# Variants of a minibinder against an SMP-30/Gluconolaconase/LRE-like protein

The target was an SMP-30/Gluconolaconase/LRE-like region family protein from Gammaproteobacteria.

Target sequence: MIFSTLVRSLEIDPASHPRGQPHISSASGLAIVGDWFYIVADDENHLIALRSADVEAGSLRMLPLLEARLPTDPAERKRRKRDLEALFHVPGDEGRPPMLVAWGSGSRAQRDFAYIVGLDADGSLAGAARAVSLTRLHDVLRRHVGELNIEAGLVQGDDLCLFSRAHRSAPANGCFRLDLGLAIGFLLADEGAAQVPPVRFAELDLGRIGEVPVGITDATPLVEGGWLLSAVAEDTSNAYDDGRCAGAVLAACSASGKVTWTGRLDGGFKVEGIAFDEQGTLWLTTDADDPGVPSGLRRLPWPLPGYQPQAR

Starting binder sequence: MKIIAKEIINYPGYKAYVYFIYLGKENGLDIVDRIKFYFDSNGKLVYWRKRKLRLKSLKDLKYYIKR

Co-folded model of the target and the binder:
Amino acid sequence: MIFSTLVRSLEIDPASHPRGQPHISSASGLAIVGDWFYIVADDENHLIALRSADVEAGSLRMLPLLEARLPTDPAERKRRKRDLEALFHVPGDEGRPPMLVAWGSGSRAQRDFAYIVGLDADGSLAGAARAVSLTRLHDVLRRHVGELNIEAGLVQGDDLCLFSRAHRSAPANGCFRLDLGLAIGFLLADEGAAQVPPVRFAELDLGRIGEVPVGITDATPLVEGGWLLSAVAEDTSNAYDDGRCAGAVLAACSASGKVTWTGRLDGGFKVEGIAFDEQGTLWLTTDADDPGVPSGLRRLPWPLPGYQPQAR
Amino acid sequence: MKIIAKEIINYPGYKAYVYFIYLGKENGLDIVDRIKFYFDSNGKLVYWRKRKLRLKSLKDLKYYIKR
């Protein structure tokens, strides 16, 4: 059982929130660039930013990823949201600055968009978000899975990896691998101008907790190669609310998709986002599935006891 | 600076040329630029990228070739 440290709740000055709420309750993707922590939340059309040194509630900033504001009514908001689950850093190349990419889940047509924000050299935001249609790419991904639900993305070496989450009717997680250069070319091209990059797919077996399959919530690269995955088992057979978490895990995988280590997380929360900072500390974002409870930002030392890096 | 390795990678619909350029040592590490050019089936350059590698030894370059 792994115990994380709560660093802060994602509280915000209500005047800064687009709907006047005092916190973020639906954190999902996490990316860390320099001293900046960037978060997406599936119930928001905004990128959430904070610096590692800023711990006060009024320090959160929200950058709109698209112009449309989400309505206050929860049912209307659910129909109109873009369901941003994945957020990852794309390092800079010669002549192209680093950028952040928020990736829509692809579970519905309005979720077939990515949003790209450029970064300055220090990791701070450099301009407004740019929307990119993913429809053609997601149509290719859908040939491999019965139901597309992208929860994570990462860049490692010369690859972009996108991870689709298992659910009860389709109990396998999946990893889509694209050449990074071709993927960047596709994302930055005028709409329709670039071919869809070739895609390689592999299933990932994270097992079950009881009869509930463990589904990926986020992924981040390991320095030795391969990936660290966060994952949950949401039990819908209970007399409680649908989506009650039966357990949360971290899983290390080789680049071939073989699970080499697992650890159970304690704390009674769903882990939704993970990232390493430059010092090698593992950070987590959480979701309580309750709009009245703020998402948490938590940390862990890494490596954990009992973790053995795989040889390259 | 000199080219110490080259690679050609064929993808469906694209061909990539990779060049590894040795820049010398820095803080005991061998510094190598890896430049990758992507051409479509018509021979048009459609993307390129350059990544700096910091290697403990030039022998480690083999892990970056033939992925």

Every structure and every change in binding described here was predicted by computation, and none was measured.

## Step 1: Y11R

Y11R, in the binder's first strand, scored below the starting design, which remained the reference. Tyr11 had hydrogen-bonded to target Asp179 and rested against both that residue and Leu182. Arginine might seem a natural partner for an aspartate, but the variant could not be placed reliably on the target. A flexible, charged chain was probably a poor substitute for a ring that offered both a nonpolar face and a well-positioned hydroxyl.

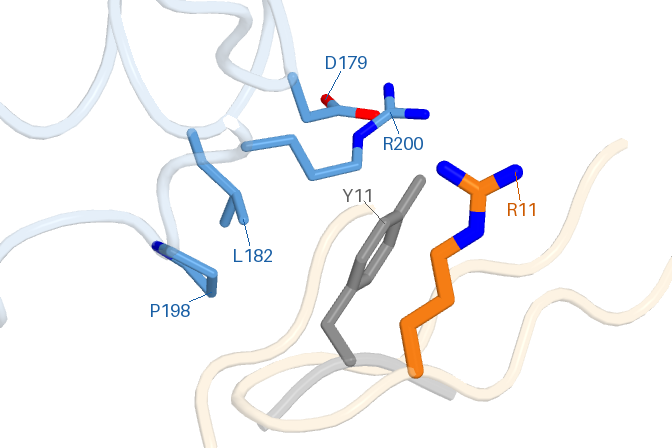
Y11R, with the old side chain in gray, the new one in orange, and target Asp179, Leu182, Pro198 and Arg200 in blue. Throughout, dashed lines are the polar contacts of just the one model drawn; only those that persist from model to model count as bonds in the text.

## Step 2: Y14F

With Y14F, in the second strand, the design scored far above the reference and took its place. Tyr14 had lain against target Leu182 and Gln195. Phe14 kept those contacts and extended them along Val196, Pro197 and Pro198. Binder Asp40 and Ser41 also engaged target Gln195, while binder Lys36 lost its salt bridge to target Asp158. The edit removed only a hydroxyl, which apparently let the ring settle more fully against this largely nonpolar stretch of loop.

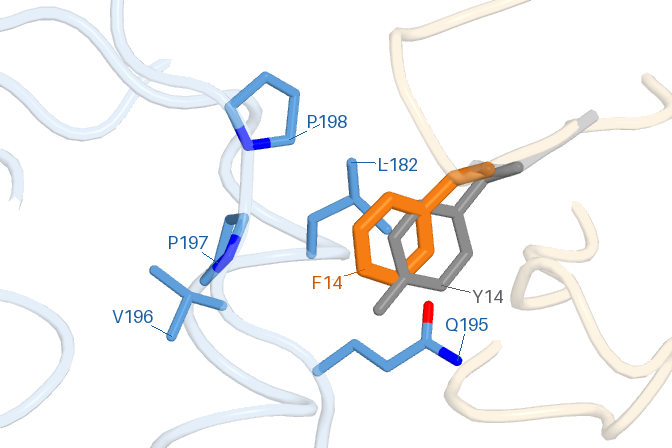
Y14F beside target Leu182 and the stretch from Gln195 to Pro198.

## Step 3: D40L/Y47N

The pair D40L/Y47N scored below the reference and was dropped. In a binder loop, Leu40 touched target Gln195 as Asp40 had. The larger structural change lay in the fourth strand, where Tyr47 had hydrogen-bonded to target Asp93 and Arg96 while covering Gly181, Ile184 and Gly185 on a target helix. Asn47 made only a hydrogen bond to the Gly181 backbone. Glycines leave a helix surface open to a flat ring, so losing that cover was a plausible cost, although the two edits were not separated.

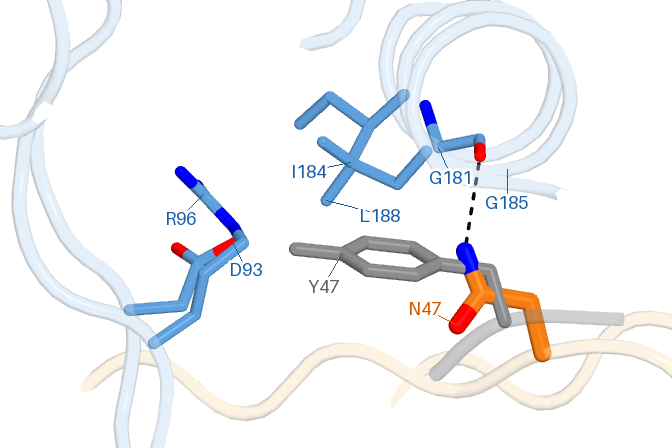
Y47N with target Asp93, Arg96, Gly181, Ile184 and Gly185.

## Step 4: D40L/R67N

D40L/R67N also scored below the reference, which stayed in place. This time Leu40 met target Ala193 and Ala194 instead of Gln195. At the binder's C terminus, Arg67 had only grazed target Asp159, and Asn67 found no lasting partner. Elsewhere, binder Tyr11 lost its hold on target Asp179, and binder Phe14 exchanged target Gln195 for Phe186 and Ala194. Disturbance of these aromatic contacts may explain the result, but neither edit could be singled out.

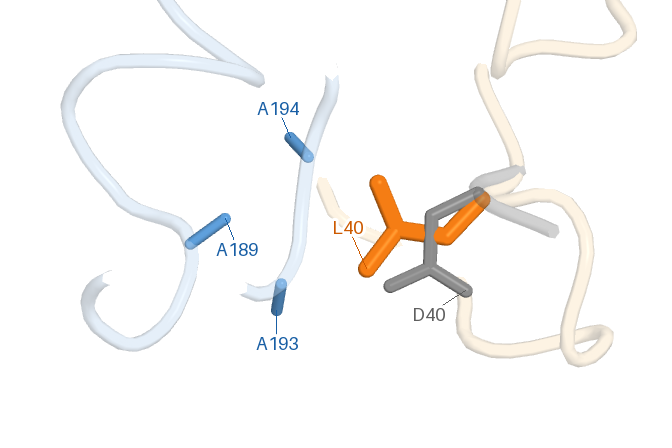
D40L near target Ala189, Ala193 and Ala194, with the old binder laid onto the new pose.

## Step 5: Y11A/R67E

Combining Y11A/R67E gave a design that scored far below the reference and was discarded. No dependable bound arrangement emerged. Alanine could supply neither the hydrogen bond from Tyr11 to target Asp179 nor a ring to lie against Leu182, and Glu67 put an acid at a position that had been near target Asp159. Either could have hurt, although step 1 had already shown that binder position 11 was sensitive.

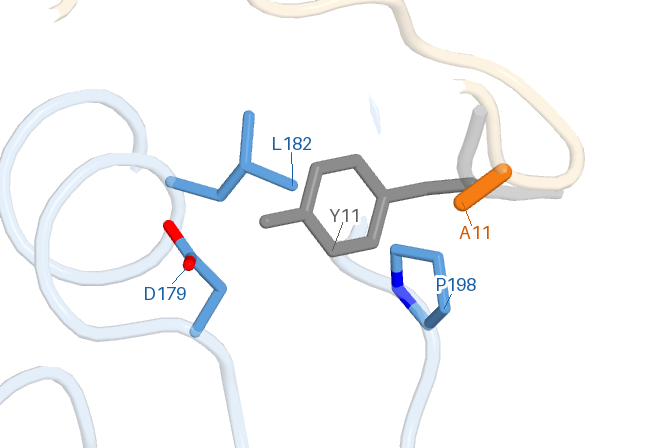
Y11A with target Asp179, Leu182 and Pro198.

## Step 6: Y38T

The third-strand edit Y38T scored far below the reference and was not kept. Tyr38 had hydrogen-bonded to target Asp179 and spread across Asp179, Gly181 and Leu182, whereas Thr38 reached only Leu182. Threonine suits a strand and retains a hydroxyl, but it seemed too short to deliver that group to the aspartate or to cover the start of the helix. New contacts elsewhere, including binder Val46 against target Leu182, did not compensate.

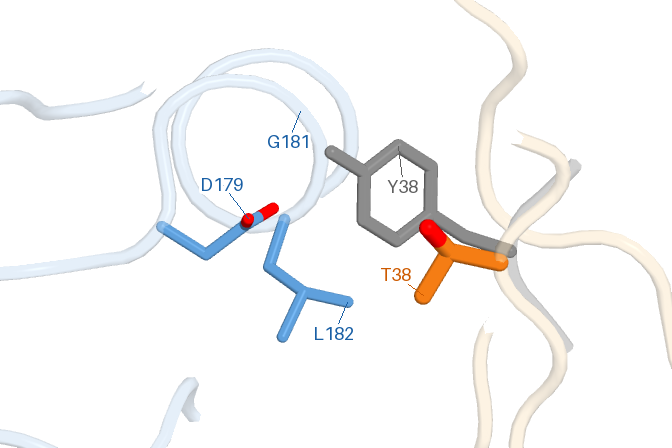
Y38T with target Asp179, Gly181 and Leu182.

## Step 7: Y47D

Y47D scored far below the reference, so the tyrosine stayed. Binder Tyr47 had linked target Asp93 and Arg96 with the helix face around Gly181, and with Asp47 the binder's placement became uncertain. Aspartate lacked the ring's reach and surface, and it would probably have brought a poorly solvated charge against the helix. As a lone edit, it supported the suspicion that losing Tyr47 had mattered in step 3.

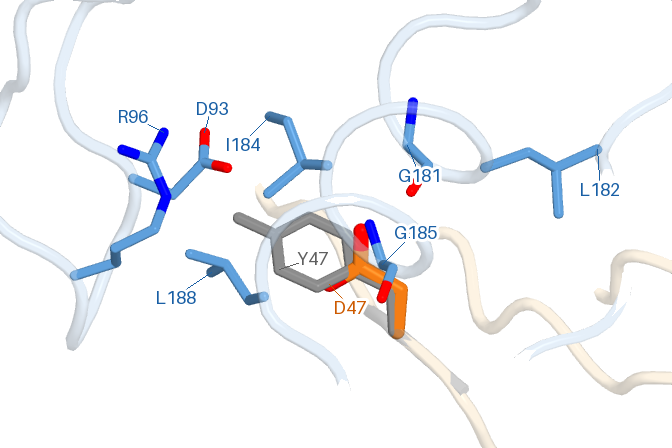
Y47D laid onto the earlier design's pose, with target Asp93, Arg96, Gly181, Ile184 and Gly185.

## Step 8: R34N/Y47L

The variant R34N/Y47L scored below the reference and was set aside. In the third strand, Arg34 had formed a salt bridge with target Asp158, while Asn34 had no stable contact. Leu47 lay against target Gly181 and Leu182 but could not reproduce the tyrosine's hydrogen bonds. The binder shifted, drawing its Tyr11 away from target Leu182 and its Phe14 away from target Val196 and Pro197. Nonpolar bulk alone may have been insufficient at position 47, though the missing salt bridge could also have contributed.

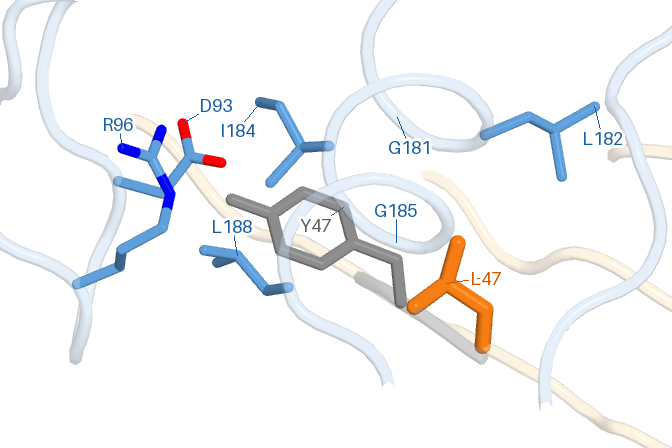
Y47L with target Asp93, Arg96, Gly181, Leu182 and Ile184.

## Step 9: A5Y/R51I

A5Y/R51I scored above the reference, and both edits were carried forward. Position 5, in the binder's first strand, made no persistent target contact as either alanine or tyrosine. In the fourth strand, Ile51 gave up the salt bridge from Arg51 to target Asp158 and put nothing in its place. The contacts therefore did not explain the gain. Tyrosine and isoleucine both favor strands, so a better-supported binder sheet was one possibility.

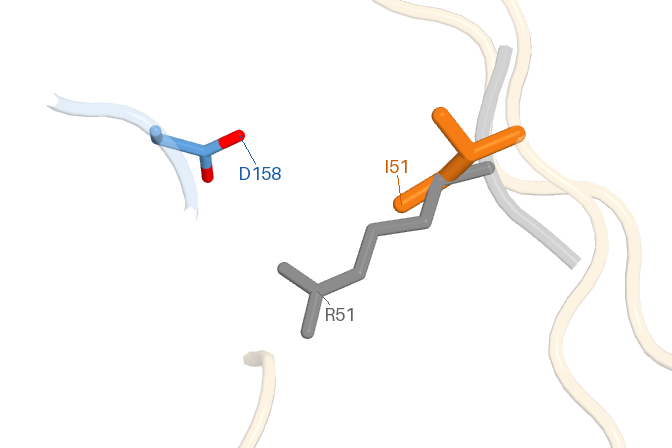
R51I beside target Asp158.

## Step 10: F14Y

The reversal F14Y scored far below the new reference, and Phe14 was retained. Tyr14 added a hydrogen bond to the backbone of target Gln195 but lost contact with Val196 and Pro197. Binder Asp40 and Ser41 also let go of target Gln195. This mirrored step 2 in a different background and suggested that close nonpolar packing along this loop was worth more than the added hydrogen bond.

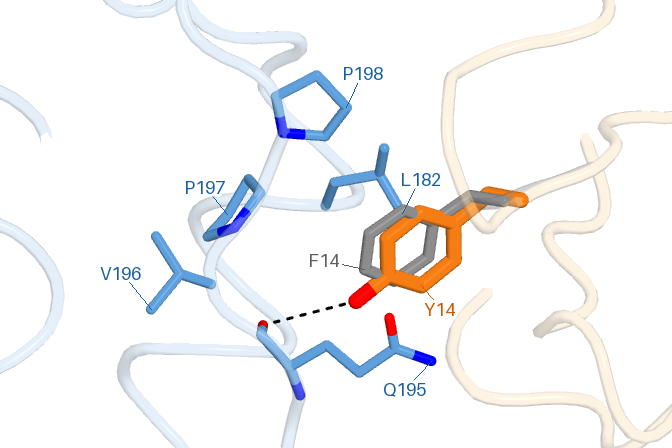
F14Y with target Leu182, Gln195, Val196, Pro197 and Pro198.

## Step 11: D33L/W48I

With D33L/W48I, the design scored above the reference and replaced it. In the third strand, Asp33 had made no regular target contact, and Leu33 only brushed target Glu94. In the fourth, Trp48 had leaned on target Glu94 and Gly95, while Ile48 had no settled partner.

The surrounding contacts rearranged. Binder Arg49 lost its salt bridge to target Asp93 and gained a hydrogen bond to the Gly157 backbone. Target Glu94 lost a salt bridge with binder Lys50 but came against binder Lys52, and the backbone of binder Ser41 bonded to target Gln195. Removing an acid near an acidic loop may have helped, as may the strand preference of isoleucine, but the credit could not be divided.

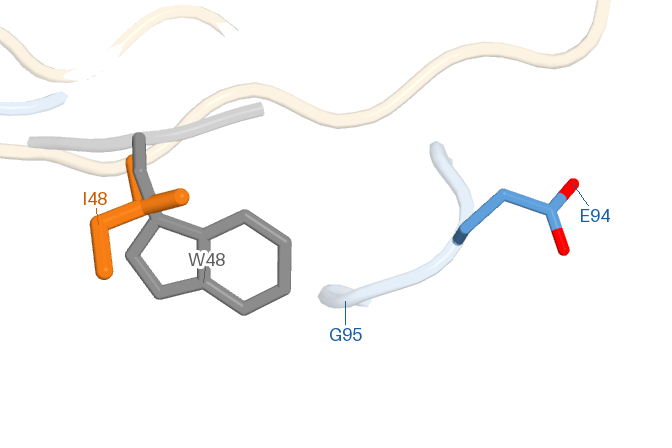
W48I beside target Glu94 and Gly95.

## Step 12: R49A/R67K

R49A/R67K scored about level with the reference and was not adopted. Ala49, in the fourth strand, lost the arginine's links to target Gly157 and Asp158 and only skimmed Asp93. Neither arginine nor lysine at binder position 67 engaged the target consistently. Despite its contacts, Arg49 appeared dispensable, perhaps because binder Arg34 could also pair with target Asp158, or because a new backbone hydrogen bond from binder Lys50 to target Asp93 offset the loss.

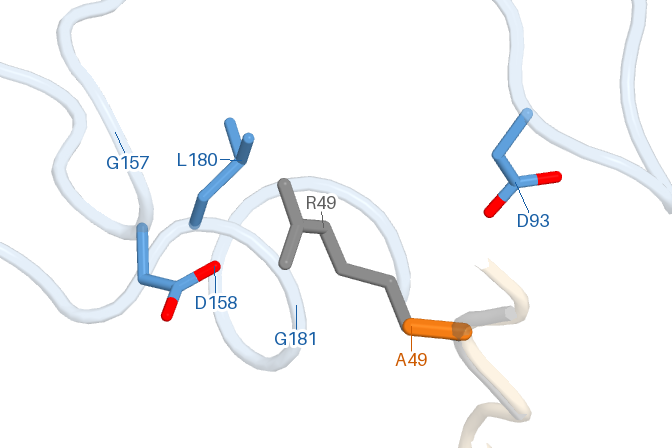
R49A with target Asp93, Gly157, Asp158, Leu180 and Gly181.

## Step 13: K36L

The third-strand edit K36L scored roughly the same as the reference, which was kept. Lys36 had formed a salt bridge with target Asp179, and Leu36 made no sustained contact. The bridge seemed to add little net predicted affinity, possibly because pairing charges costs hydration and because binder Tyr11 and Tyr38 already provided partners for that aspartate.

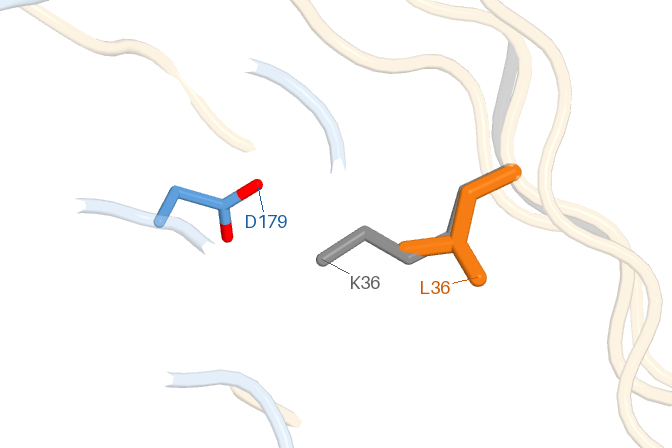
K36L beside target Asp179.

## Step 14: K36E

At the same position, K36E scored far below the reference and was rejected. The salt bridge to target Asp179 disappeared again, but now Glu36 sat close to the similarly charged target Asp158, and the binder moved on the surface. Since leucine had been tolerated, repulsion was a likelier cause than the missing bridge. Removing a charge and reversing it had very different consequences at this acidic patch.

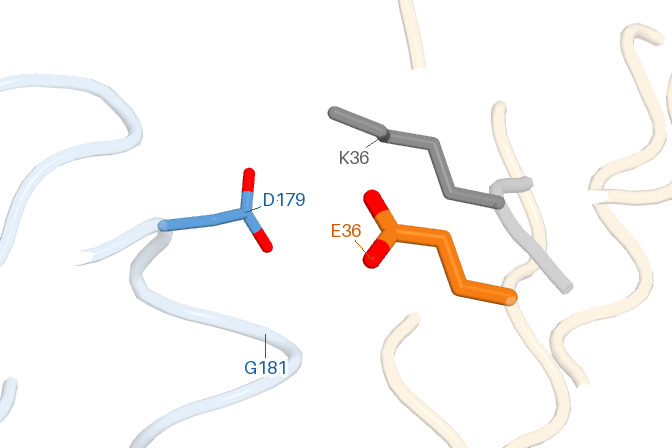
K36E with target Asp179 and Gly181.

## Step 15: Y38H/R49E

Together, Y38H/R49E scored below the reference, and neither edit was kept. His38 preserved the hydrogen bond to target Asp179 and the contacts with Gly181 and Leu182, although it no longer packed against the aspartate itself. Glu49 replaced the arginine's bonds to target Gly157 and Asp158 with a negative charge near Asp158. Repulsion would fit the earlier tolerance of Ala49, but the smaller ring at binder position 38 may have shared the cost.

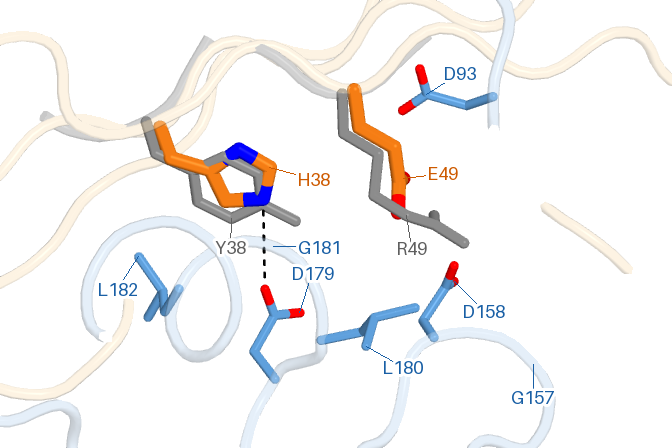
Y38H/R49E with target Asp93, Gly157, Asp158 and the stretch from Asp179 to Leu182.

## Step 16: D40M

The loop edit D40M scored about even with the reference, so Asp40 remained. Met40 rested against target Gln195 as the aspartate had. Binder Ser41 lost its hydrogen bonds to that glutamine, while binder Lys44, Val46 and Arg49 gained contacts with target Ala193, Gly185 and Leu180, respectively. These changes may have cancelled out. The result also cautioned against blaming steps 3 and 4 simply on a nonpolar residue at position 40.

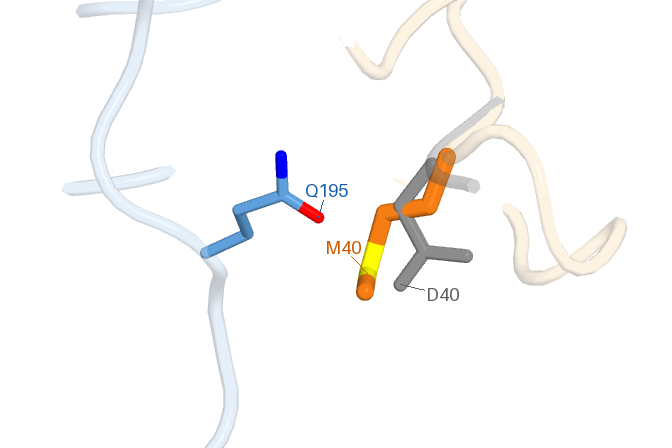
D40M beside target Gln195.

## The final design and the target's preferences

The best design was the reference from step 11. It carried A5Y/Y14F/D33L/W48I/R51I, scored far above the starting design and had a confidently predicted interface.

Final binder sequence: MKIIYKEIINYPGFKAYVYFIYLGKENGLDIVLRIKFYFDSNGKLVYIRKIKLRLKSLKDLKYYIKR

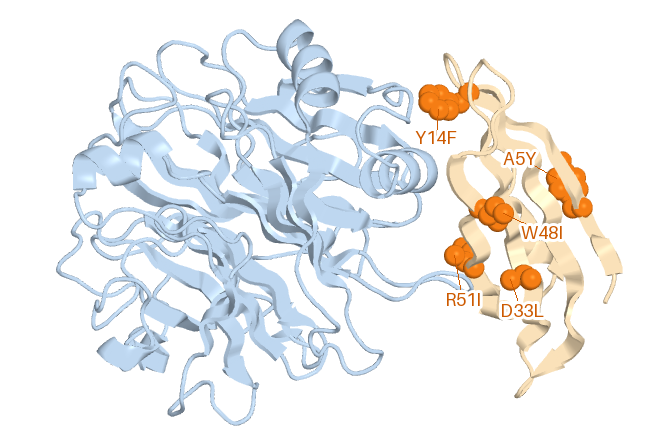
The whole final complex, with the target in pale blue, the binder in pale orange and the side chains that differ from the start as orange spheres.

The predictions favored an interface carried by aromatic residues at binder positions 11, 14, 38 and 47. Tyrosine suited positions 11 and 38, where it could hydrogen-bond to target Asp179 while lying against Leu182. It also suited position 47, covering the target helix at Gly181, Ile184 and Gly185 and reaching Asp93 and Arg96. Position 14 called for phenylalanine, whose plain ring followed the target loop from Gln195 to Pro198.

Around these rings, the predictions favored basic or neutral side chains facing target Asp158 and Asp179. Binder Lys36 and Arg49 could each give way to a nonpolar residue with little predicted effect, while Arg34 was never tested alone. The pairs Tyr5/Ile51 and Leu33/Ile48 were favored despite having little direct contact with the target, and position 40 accepted aspartate or methionine. The changes to avoid were loss of the tyrosine at 11, 38 or 47, a hydroxyl on the ring at 14, and a negative charge at 36 and probably at 49.